# Mutating an antibody against Selenoprotein M

The target was Selenoprotein M from Neoptera, a group of winged insects, and the sequence used may represent a single domain of it. The binding site combined a helical surface with a neighbouring strand and loop.

Target sequence: MAFKNVIFITLLCTYVAAFTNEDIVSARIESCRGCSLNRLPEVKKFIVEDVPAYDRVEVKYISGAPPELILLGTADNELERLPLSQLNREQCNELLQSKGFPKKNKKSEF

The binder was an antibody Fv, made of a heavy variable domain (VH) and a light variable domain (VL).

Starting design: VH: DVQLKQSGPGLVQPSQSLSITCTVSGFSLTNYAVHWVRQSPGKGLEWLGVIESEGATNYNAAFISRLTISKDNSKSQVFFKMNSLQANDTGIYYCGRDNGFFAIGYWGQGTSVTVSS VL: DIQMTQTTSSLSASLGDRVTISCRASQDIDDDLNWYQQKPDGTVKLLIYYTSNLDSGVPSRFSGSGSGTDYSLTISNLEQEDIATYFCQQSWNYPYTFGGGTKLEIK

Modelled complex:
Amino acid sequence: MAFKNVIFITLLCTYVAAFTNEDIVSARIESCRGCSLNRLPEVKKFIVEDVPAYDRVEVKYISGAPPELILLGTADNELERLPLSQLNREQCNELLQSKGFPKKNKKSEF
Amino acid sequence: DVQLKQSGPGLVQPSQSLSITCTVSGFSLTNYAVHWVRQSPGKGLEWLGVIESEGATNYNAAFISRLTISKDNSKSQVFFKMNSLQANDTGIYYCGRDNGFFAIGYWGQGTSVTVSS
Amino acid sequence: DIQMTQTTSSLSASLGDRVTISCRASQDIDDDLNWYQQKPDGTVKLLIYYTSNLDSGVPSRFSGSGSGTDYSLTISNLEQEDIATYFCQQSWNYPYTFGGGTKLEIK
Repeated sequence: MAFKNVIFITLLCTYVAAFTNEDIVSARIESCRGCSLNRLPEVKKFIVEDVPAYDRVEVKYISGAPPELILLGTADNELERLPLSQLNREQCNELLQSKGFPKKNKKSEF
Repeated sequence: DVQLKQSGPGLVQPSQSLSITCTVSGFSLTNYAVHWVRQSPGKGLEWLGVIESEGATNYNAAFISRLTISKDNSKSQVFFKMNSLQANDTGIYYCGRDNGFFAIGYWGQGTSVTVSS
Repeated sequence: DIQMTQTTSSLSASLGDRVTISCRASQDIDDDLNWYQQKPDGTVKLLIYYTSNLDSGVPSRFSGSGSGTDYSLTISNLEQEDIATYFCQQSWNYPYTFGGGTKLEIK
């Protein structure tokens, strides 16, 4: 007695990541101005000295906020929020570049 | 073109209020903070306060009891109001856009304020 | 409040000179030091932010250096348009305080 198992598709809703790097339009860095950022000198140097070399990246200062990288879609919608507090300066740059933001010439005049 | 154009009265009576409007163009107030600074003969340059892109304010403690900074994002306007002016409040008042990196990258033309008796 | 001191209030130099303007903070400000130029007409311009980063459009004859409490602005090959007053400012902690300014004149 052989019953063919009709695969009742248990819809394995594998929730694939909702975006790829091609969906990322812009990025935002959120941070406080002093407090926790002043205790993270590598991240502060990234924000102040490296971020200007990236197009489509802006910085917003929010009281009490830890430094975070926010990836934004076409509707200015948040795709992902990535903490920066445990990264050094090189790792911050590598992270941003891995998300499709090339670092421009460091002497650039915007 | 990033520009900050200031308006408001140049002559103020003692104990009256000072109001200055900073109208911005070439950027959005939802993306950049705006600072206020004054320059006086007796005290040089003094930082007065900032309004963040998200609307929060921080004031120099010496002015917090009489200073209000506010904005209207849809009109691209930042408002400065300081109460109870005295002779030592005479000076030039500036608004300026934060460059995103803890400096004031673009400055308004300044508003000359005289508090006369 | 962090006090910013520019001990030289006025400085005279000749065209083509190299000029250095000093600024001292009352505490360590970890390179959070900016330089502004104010022209005689009152126009203010950012020159340098975070000790040594030239603002866009600023001539390369301007440079900044320093660390800790001691900072300087250098103008190489002084030009007529460099007649101005130069201010340092710390942005480490509120209130963001300014130095007293150094007025630069051409001999």

Every structure and binding change described here was computed, and none was measured. Numbering runs sequentially along each chain rather than following an antibody scheme. Antibody residues carry a VH or VL label, and all others belong to the target.

The helical part of the site comprised N38, P41, K44, K45, V48, E49 and P52. The strand contributed E58, V59, K60 and Y61, and the loop R33 and G34. In the starting model, VH E52 and VH D98 formed salt bridges with R33, VH E54 with K60, and VL D32 with K44. VH F101 and VH F102, in the CDR-H3 loop, lay against a largely hydrophobic surface. Each step mutated the best design so far, the current lead, and was compared with it.

1. In silico, VH G100K raised affinity for the target. This CDR-H3 glycine had offered only a backbone hydrogen bond to target Y61. Lysine kept that bond, rested against V59 and hydrogen-bonded to the V59 backbone. Giving the position a side chain that could reach the strand probably explained the gain, even though VH F102 lost its contact with L37. The variant became the current lead.

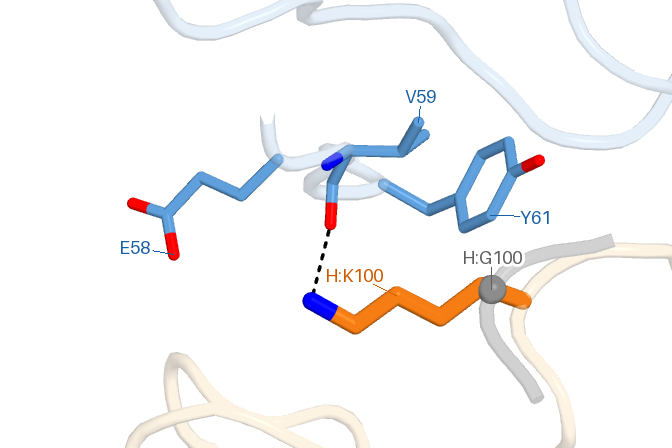
VH G100K, with the old side chain in gray, the new one in orange, and target E58, V59 and Y61 in blue. The close-ups each come from a single predicted structure, whose polar contacts are dashed; the description keeps to bonds found in a majority of the models.

2. When VH F102D and VL D31Y were introduced together, predicted binding declined sharply. VH F102 had packed against target R33, K44, V48 and Y61, and aspartate exchanged all of that for a salt bridge with R33. In CDR-L1 the trade ran the other way: VL D31 had formed a salt bridge with K45, which tyrosine merely leaned on. Putting a charge into a hydrophobic contact was plausibly costly, but either mutation could have contributed. Both were dropped.

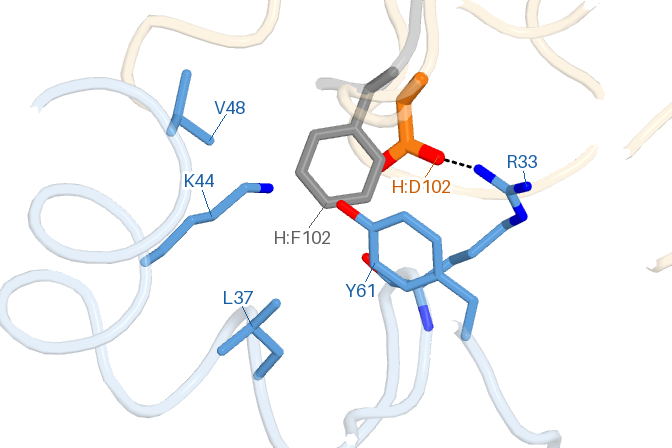
VH F102D beside target R33, L37, K44, V48 and Y61.

3. Computed scoring of VH F102L with VL Y50F placed the pair above the current lead. Leucine kept the packing on target R33, V48 and Y61 while letting go of K44. In CDR-L2, phenylalanine covered K45, V48 and E49 just as tyrosine had, so those contacts did not need the hydroxyl. Nearby, VH K100 gained a salt bridge with E58, and VH F101 exchanged I47 for V51. A smaller hydrophobic residue may have let CDR-H3 settle better, although neither mutation was tested alone. Both were carried forward.

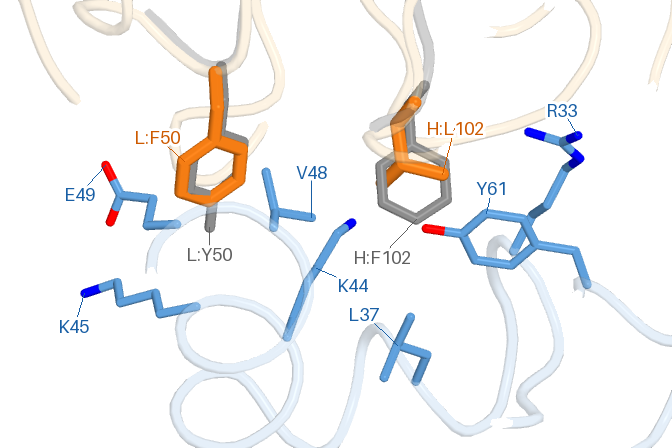
VH F102L and VL Y50F among target R33, L37, K44, K45, V48, E49 and Y61.

4. As I read the prediction, VH F101Y was a non-event for binding. Phenylalanine had touched target V48, V51 and P52, and tyrosine retained V48 and P52. The added hydroxyl found no hydrogen-bond partner on the target, so this nonpolar patch seemed to tolerate it without rewarding it. The current lead kept phenylalanine.

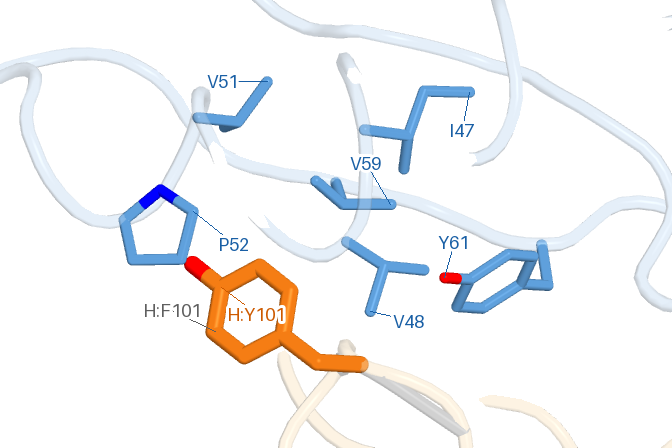
VH F101Y with target I47, V48, V51, P52, V59 and Y61.

5. If VH S53L and VL N53D went ahead, the current lead was expected to remain by far the better binder. VH S53, in CDR-H2, had only grazed target K60, while VL N53, in CDR-L2, had packed against E49 and hydrogen-bonded to it. The variant could not be placed reliably on the target, leaving its contacts unknown. Aspartate might have repelled E49, and leucine might have crowded the strand, but these remained guesses. Neither mutation was kept.

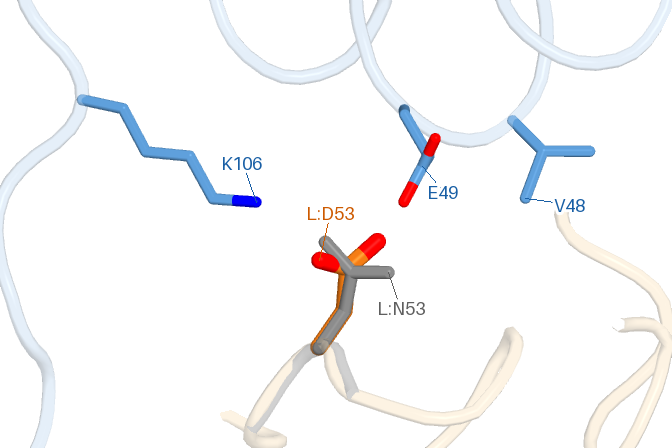
VL N53D laid onto the earlier design's pose, near target V48, E49 and K106.

6. In silico, VH E52Y together with VH L102P lowered affinity greatly. VH E52 had packed against target R33 and paired with its charge, while VH L102 had covered R33, V48 and Y61. Again, no trustworthy arrangement of the complex emerged. Tyrosine cannot supply the negative charge, and proline restricts a loop's backbone, so either change could have undermined the contacts around R33. The pair was discarded.

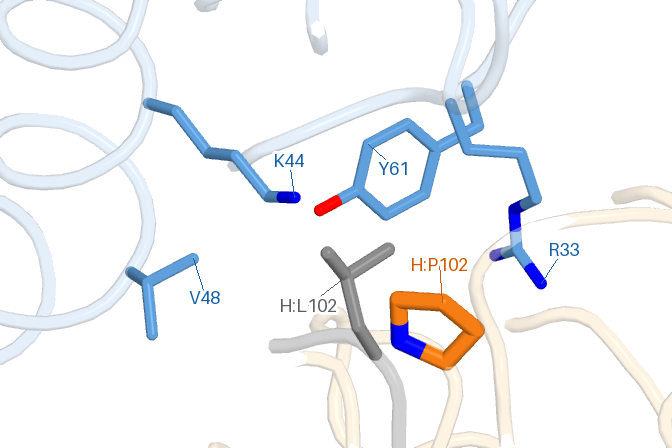
VH L102P with target R33, K44, V48 and Y61.

7. When VL W92S was introduced into the current lead, modelled binding declined. This CDR-L3 tryptophan had lain against target N38 and also bonded to it through the backbone. Serine preserved the hydrogen bond but lost the packing, and VH F101 slipped away from V51. The large ring apparently supplied useful surface that the backbone bond could not replace. Tryptophan stayed.

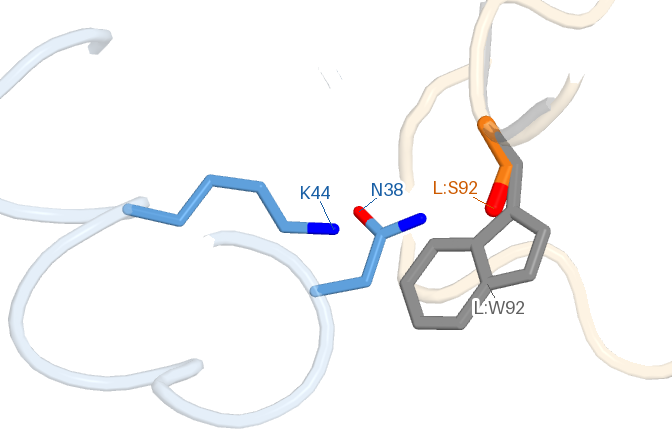
VL W92S next to target N38 and K44.

8. Computed scoring of VL F50H placed it below the current lead. Phenylalanine had spanned target K45, V48 and E49. Histidine kept V48 and E49 and added a hydrogen bond to E49, but it gave up K45, and VL N53 lost its own hydrogen bond to E49. The smaller, more polar ring thus seemed to sacrifice packing for a bond that only replaced its neighbour's. It was not adopted.

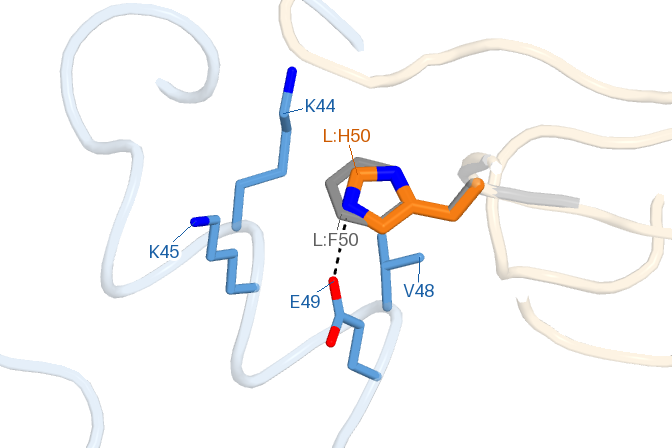
VL F50H alongside target K44, K45, V48 and E49.

9. The way I saw it, VL S52K made no real difference to predicted binding. Serine at this CDR-L2 position had only brushed target E49, and lysine did the same. A positive charge near a glutamate can look attractive, but no salt bridge formed here. The current lead was unchanged.

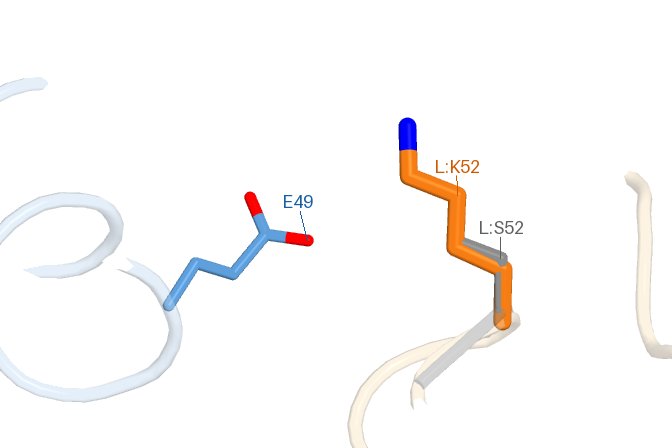
VL S52K and target E49.

10. If VL N53Y went ahead, the current lead was predicted to be much the stronger binder. Like asparagine, tyrosine packed against target E49 and hydrogen-bonded to it, so the contacts did not explain the large drop. The bulky ring may have been hard to accommodate where a compact amide had fitted. Asparagine was retained.

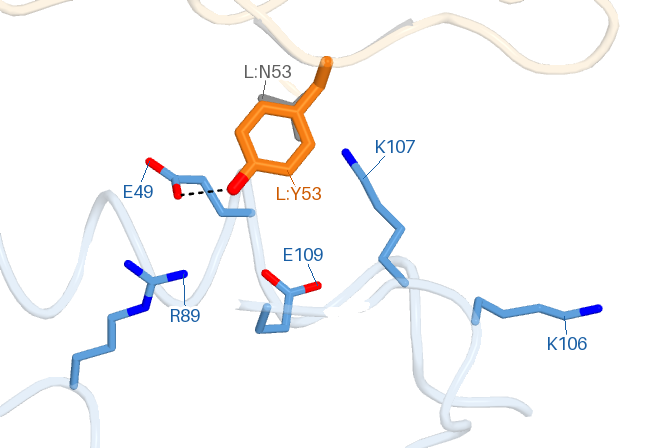
VL N53Y with target E49, R89, K106, K107 and E109.

11. In silico, VH L102H lowered affinity for the target. Leucine had reached R33, V48 and Y61, linking the site's loop, helix and strand, whereas histidine held only Y61. VH F101 also lost touch with V51. A flat, polar ring appeared to fill this junction less well than a branched hydrocarbon, and leucine remained in place.

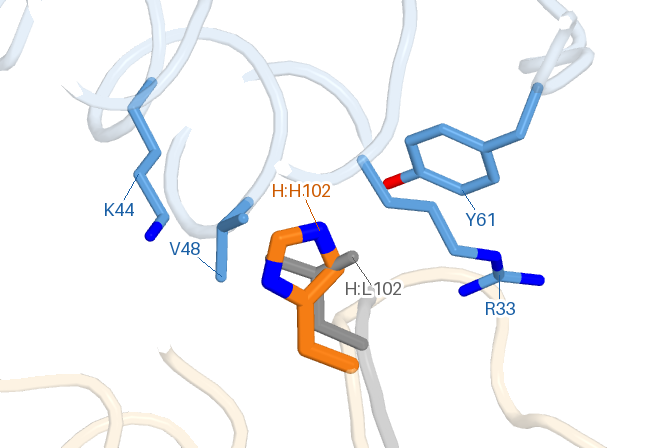
VH L102H amid target R33, K44, V48 and Y61.

12. When VL S56D was introduced, predicted binding held steady. This CDR-L2 serine had made no consistent contact with the target. Aspartate met K107, near the target's C terminus and outside the main site, and formed a salt bridge with it. Peripheral charge pairs often earn little because water already solvates both partners well, which may have been the case here. The mutation was not carried forward.

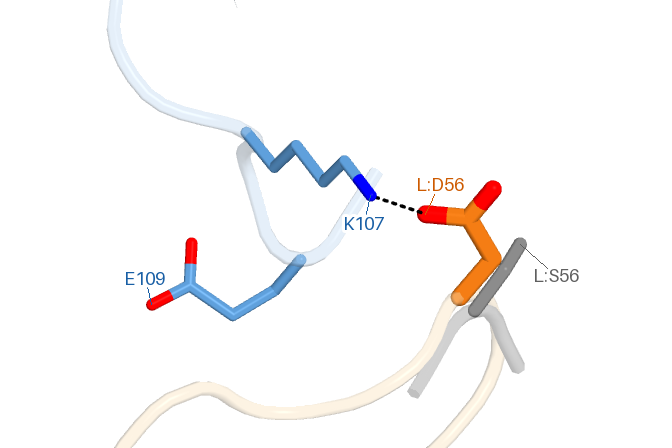
VL S56D near target K107 and E109.

13. Scoring of the modelled VH L102G variant put it behind the current lead. Removing the side chain erased the packing on target R33, V48 and Y61, leaving only a faint touch on R33. VH F101 shifted from V51 to I47. Glycine probably left the junction unfilled and may also have loosened CDR-H3, which suggested that the position needed some hydrophobic bulk. The current lead stood.

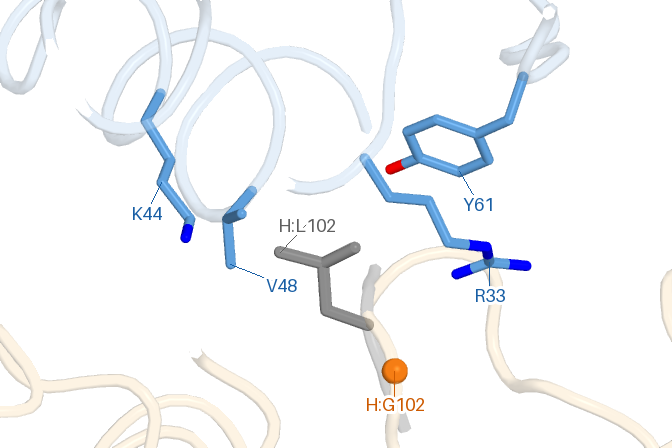
VH L102G shown with target R33, K44, V48 and Y61.

14. By my reading, VH S53N was a loss for predicted binding. Serine had made glancing contact with target K60, and asparagine made similarly faint contact with K60 and Y61. Nothing obvious was broken, so the contacts gave no clear cause. A small side chain may simply have suited this part of CDR-H2, and serine was kept.

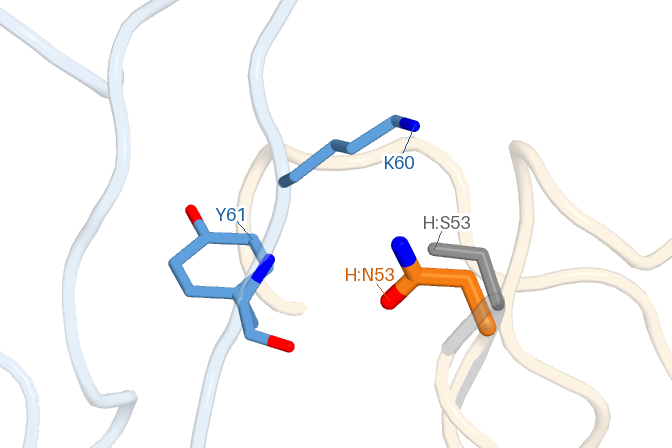
VH S53N beside target K60 and Y61.

15. If VH K100R went ahead, the current lead was expected to be matched as a binder. Lysine had formed a salt bridge with target E58, packed on V59 and made a backbone hydrogen bond to Y61. Arginine reproduced all of this and added packing against E58, with no clear benefit. Either long, positive side chain seemed able to serve the strand. Lysine stayed.

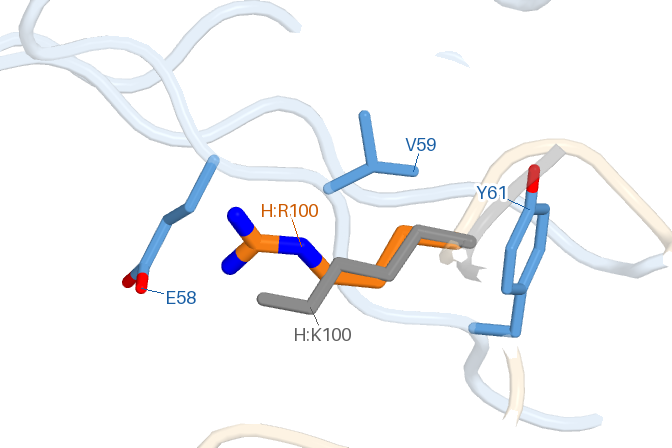
VH K100R with target E58, V59 and Y61.

16. In silico, VH F101M raised affinity for the target. Phenylalanine had contacted V48, V51 and P52, and methionine kept V48 and P52, while VL F50 gained packing on K44. Tyrosine had made the same direct contacts as methionine without an improvement, so those alone did not explain the result. The flexible, nonpolar chain may have followed the helix more closely and let VL settle against it. This variant became the current lead.

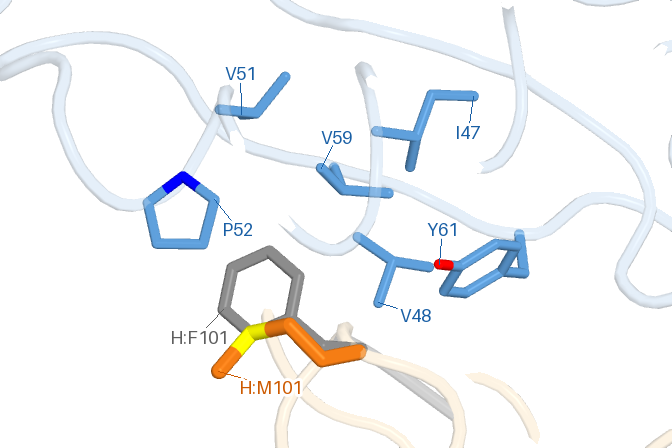
VH F101M among target I47, V48, V51, P52, V59 and Y61.

17. When VH L102R and VL Y49F were introduced together, computed binding declined. Arginine kept leucine's contact with target V48, added packing on K44, and hydrogen-bonded to N38 and the R33 backbone. However, it lost the packing on R33 and Y61 and brought its positive charge close to that of K44. Framework residue VL Y49 had rested on V48, which phenylalanine scarcely reached. Elsewhere, VL D30 gained a salt bridge and a backbone hydrogen bond with K44, and VL D32 packed against it. Repulsion and lost packing may have outweighed these additions, though the mutations' effects could not be separated. Neither was kept.

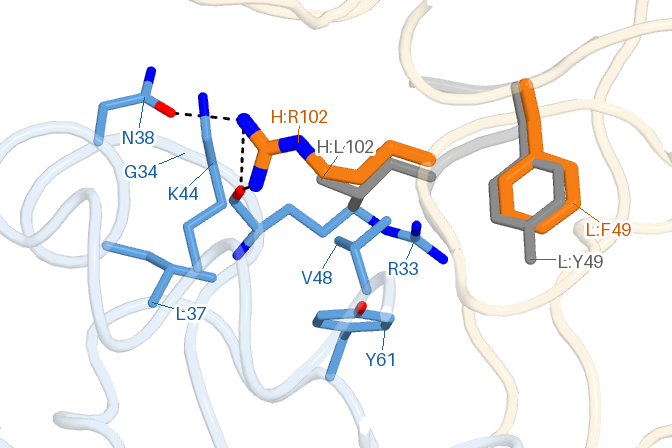
VH L102R and VL Y49F with target R33, G34, L37, N38, K44, V48 and Y61.

The best design overall came from step 16 and carried VH G100K, VH F101M, VH F102L and VL Y50F. It was predicted to bind far better than the starting antibody, and its interface was modelled with confidence.

Final design: VH: DVQLKQSGPGLVQPSQSLSITCTVSGFSLTNYAVHWVRQSPGKGLEWLGVIESEGATNYNAAFISRLTISKDNSKSQVFFKMNSLQANDTGIYYCGRDNKMLAIGYWGQGTSVTVSS VL: DIQMTQTTSSLSASLGDRVTISCRASQDIDDDLNWYQQKPDGTVKLLIYFTSNLDSGVPSRFSGSGSGTDYSLTISNLEQEDIATYFCQQSWNYPYTFGGGTKLEIK

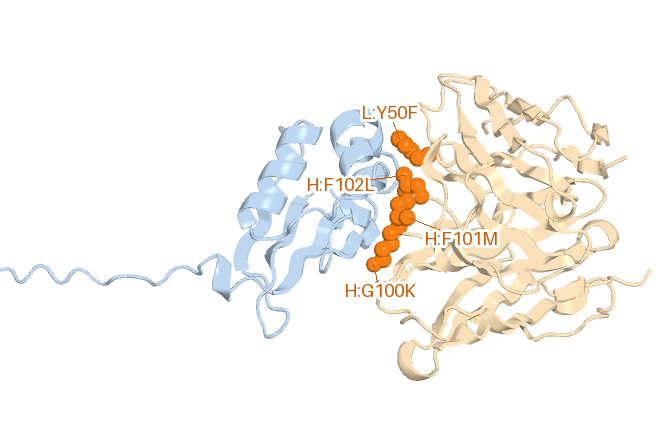
The whole final complex, with the target in pale blue, the antibody in pale orange, and side chains that differ from the start as orange spheres.

For this target, the predictions favored a CDR-H3 with a long, positive side chain followed by nonpolar ones. Lysine or arginine at VH 100 served the strand around target E58 and V59, while the backbone bonded to Y61. At VH 101, methionine did better than either aromatic residue against V48 and P52. At VH 102, leucine joined R33, V48 and Y61, and beat both histidine and glycine in direct comparisons.

Around that core, the favored design had a nonpolar ring at VL 50 lying along the helix, a compact asparagine at VL 53 bonding to E49, and tryptophan at VL 92 covering N38. It also retained VL Y49 on V48 and acidic partners for the target's basic residues: VH E52 and VH D98 for R33, VH E54 for K60, and VL D32 for K44. None of these last residues was tested on its own.

The predictions argued against shrinking VL W92, putting histidine at VL 50, or enlarging VH S53 or VL N53. Charge or proline at VH 102 and aspartate at VL 53 also looked unfavorable, though each appeared only alongside another mutation. Extra charges at the rim, at VL 52 or VL 56, brought no predicted benefit. Overall, the models favored keeping the packing around target V48 and Y61 intact over trading it for new polar bonds.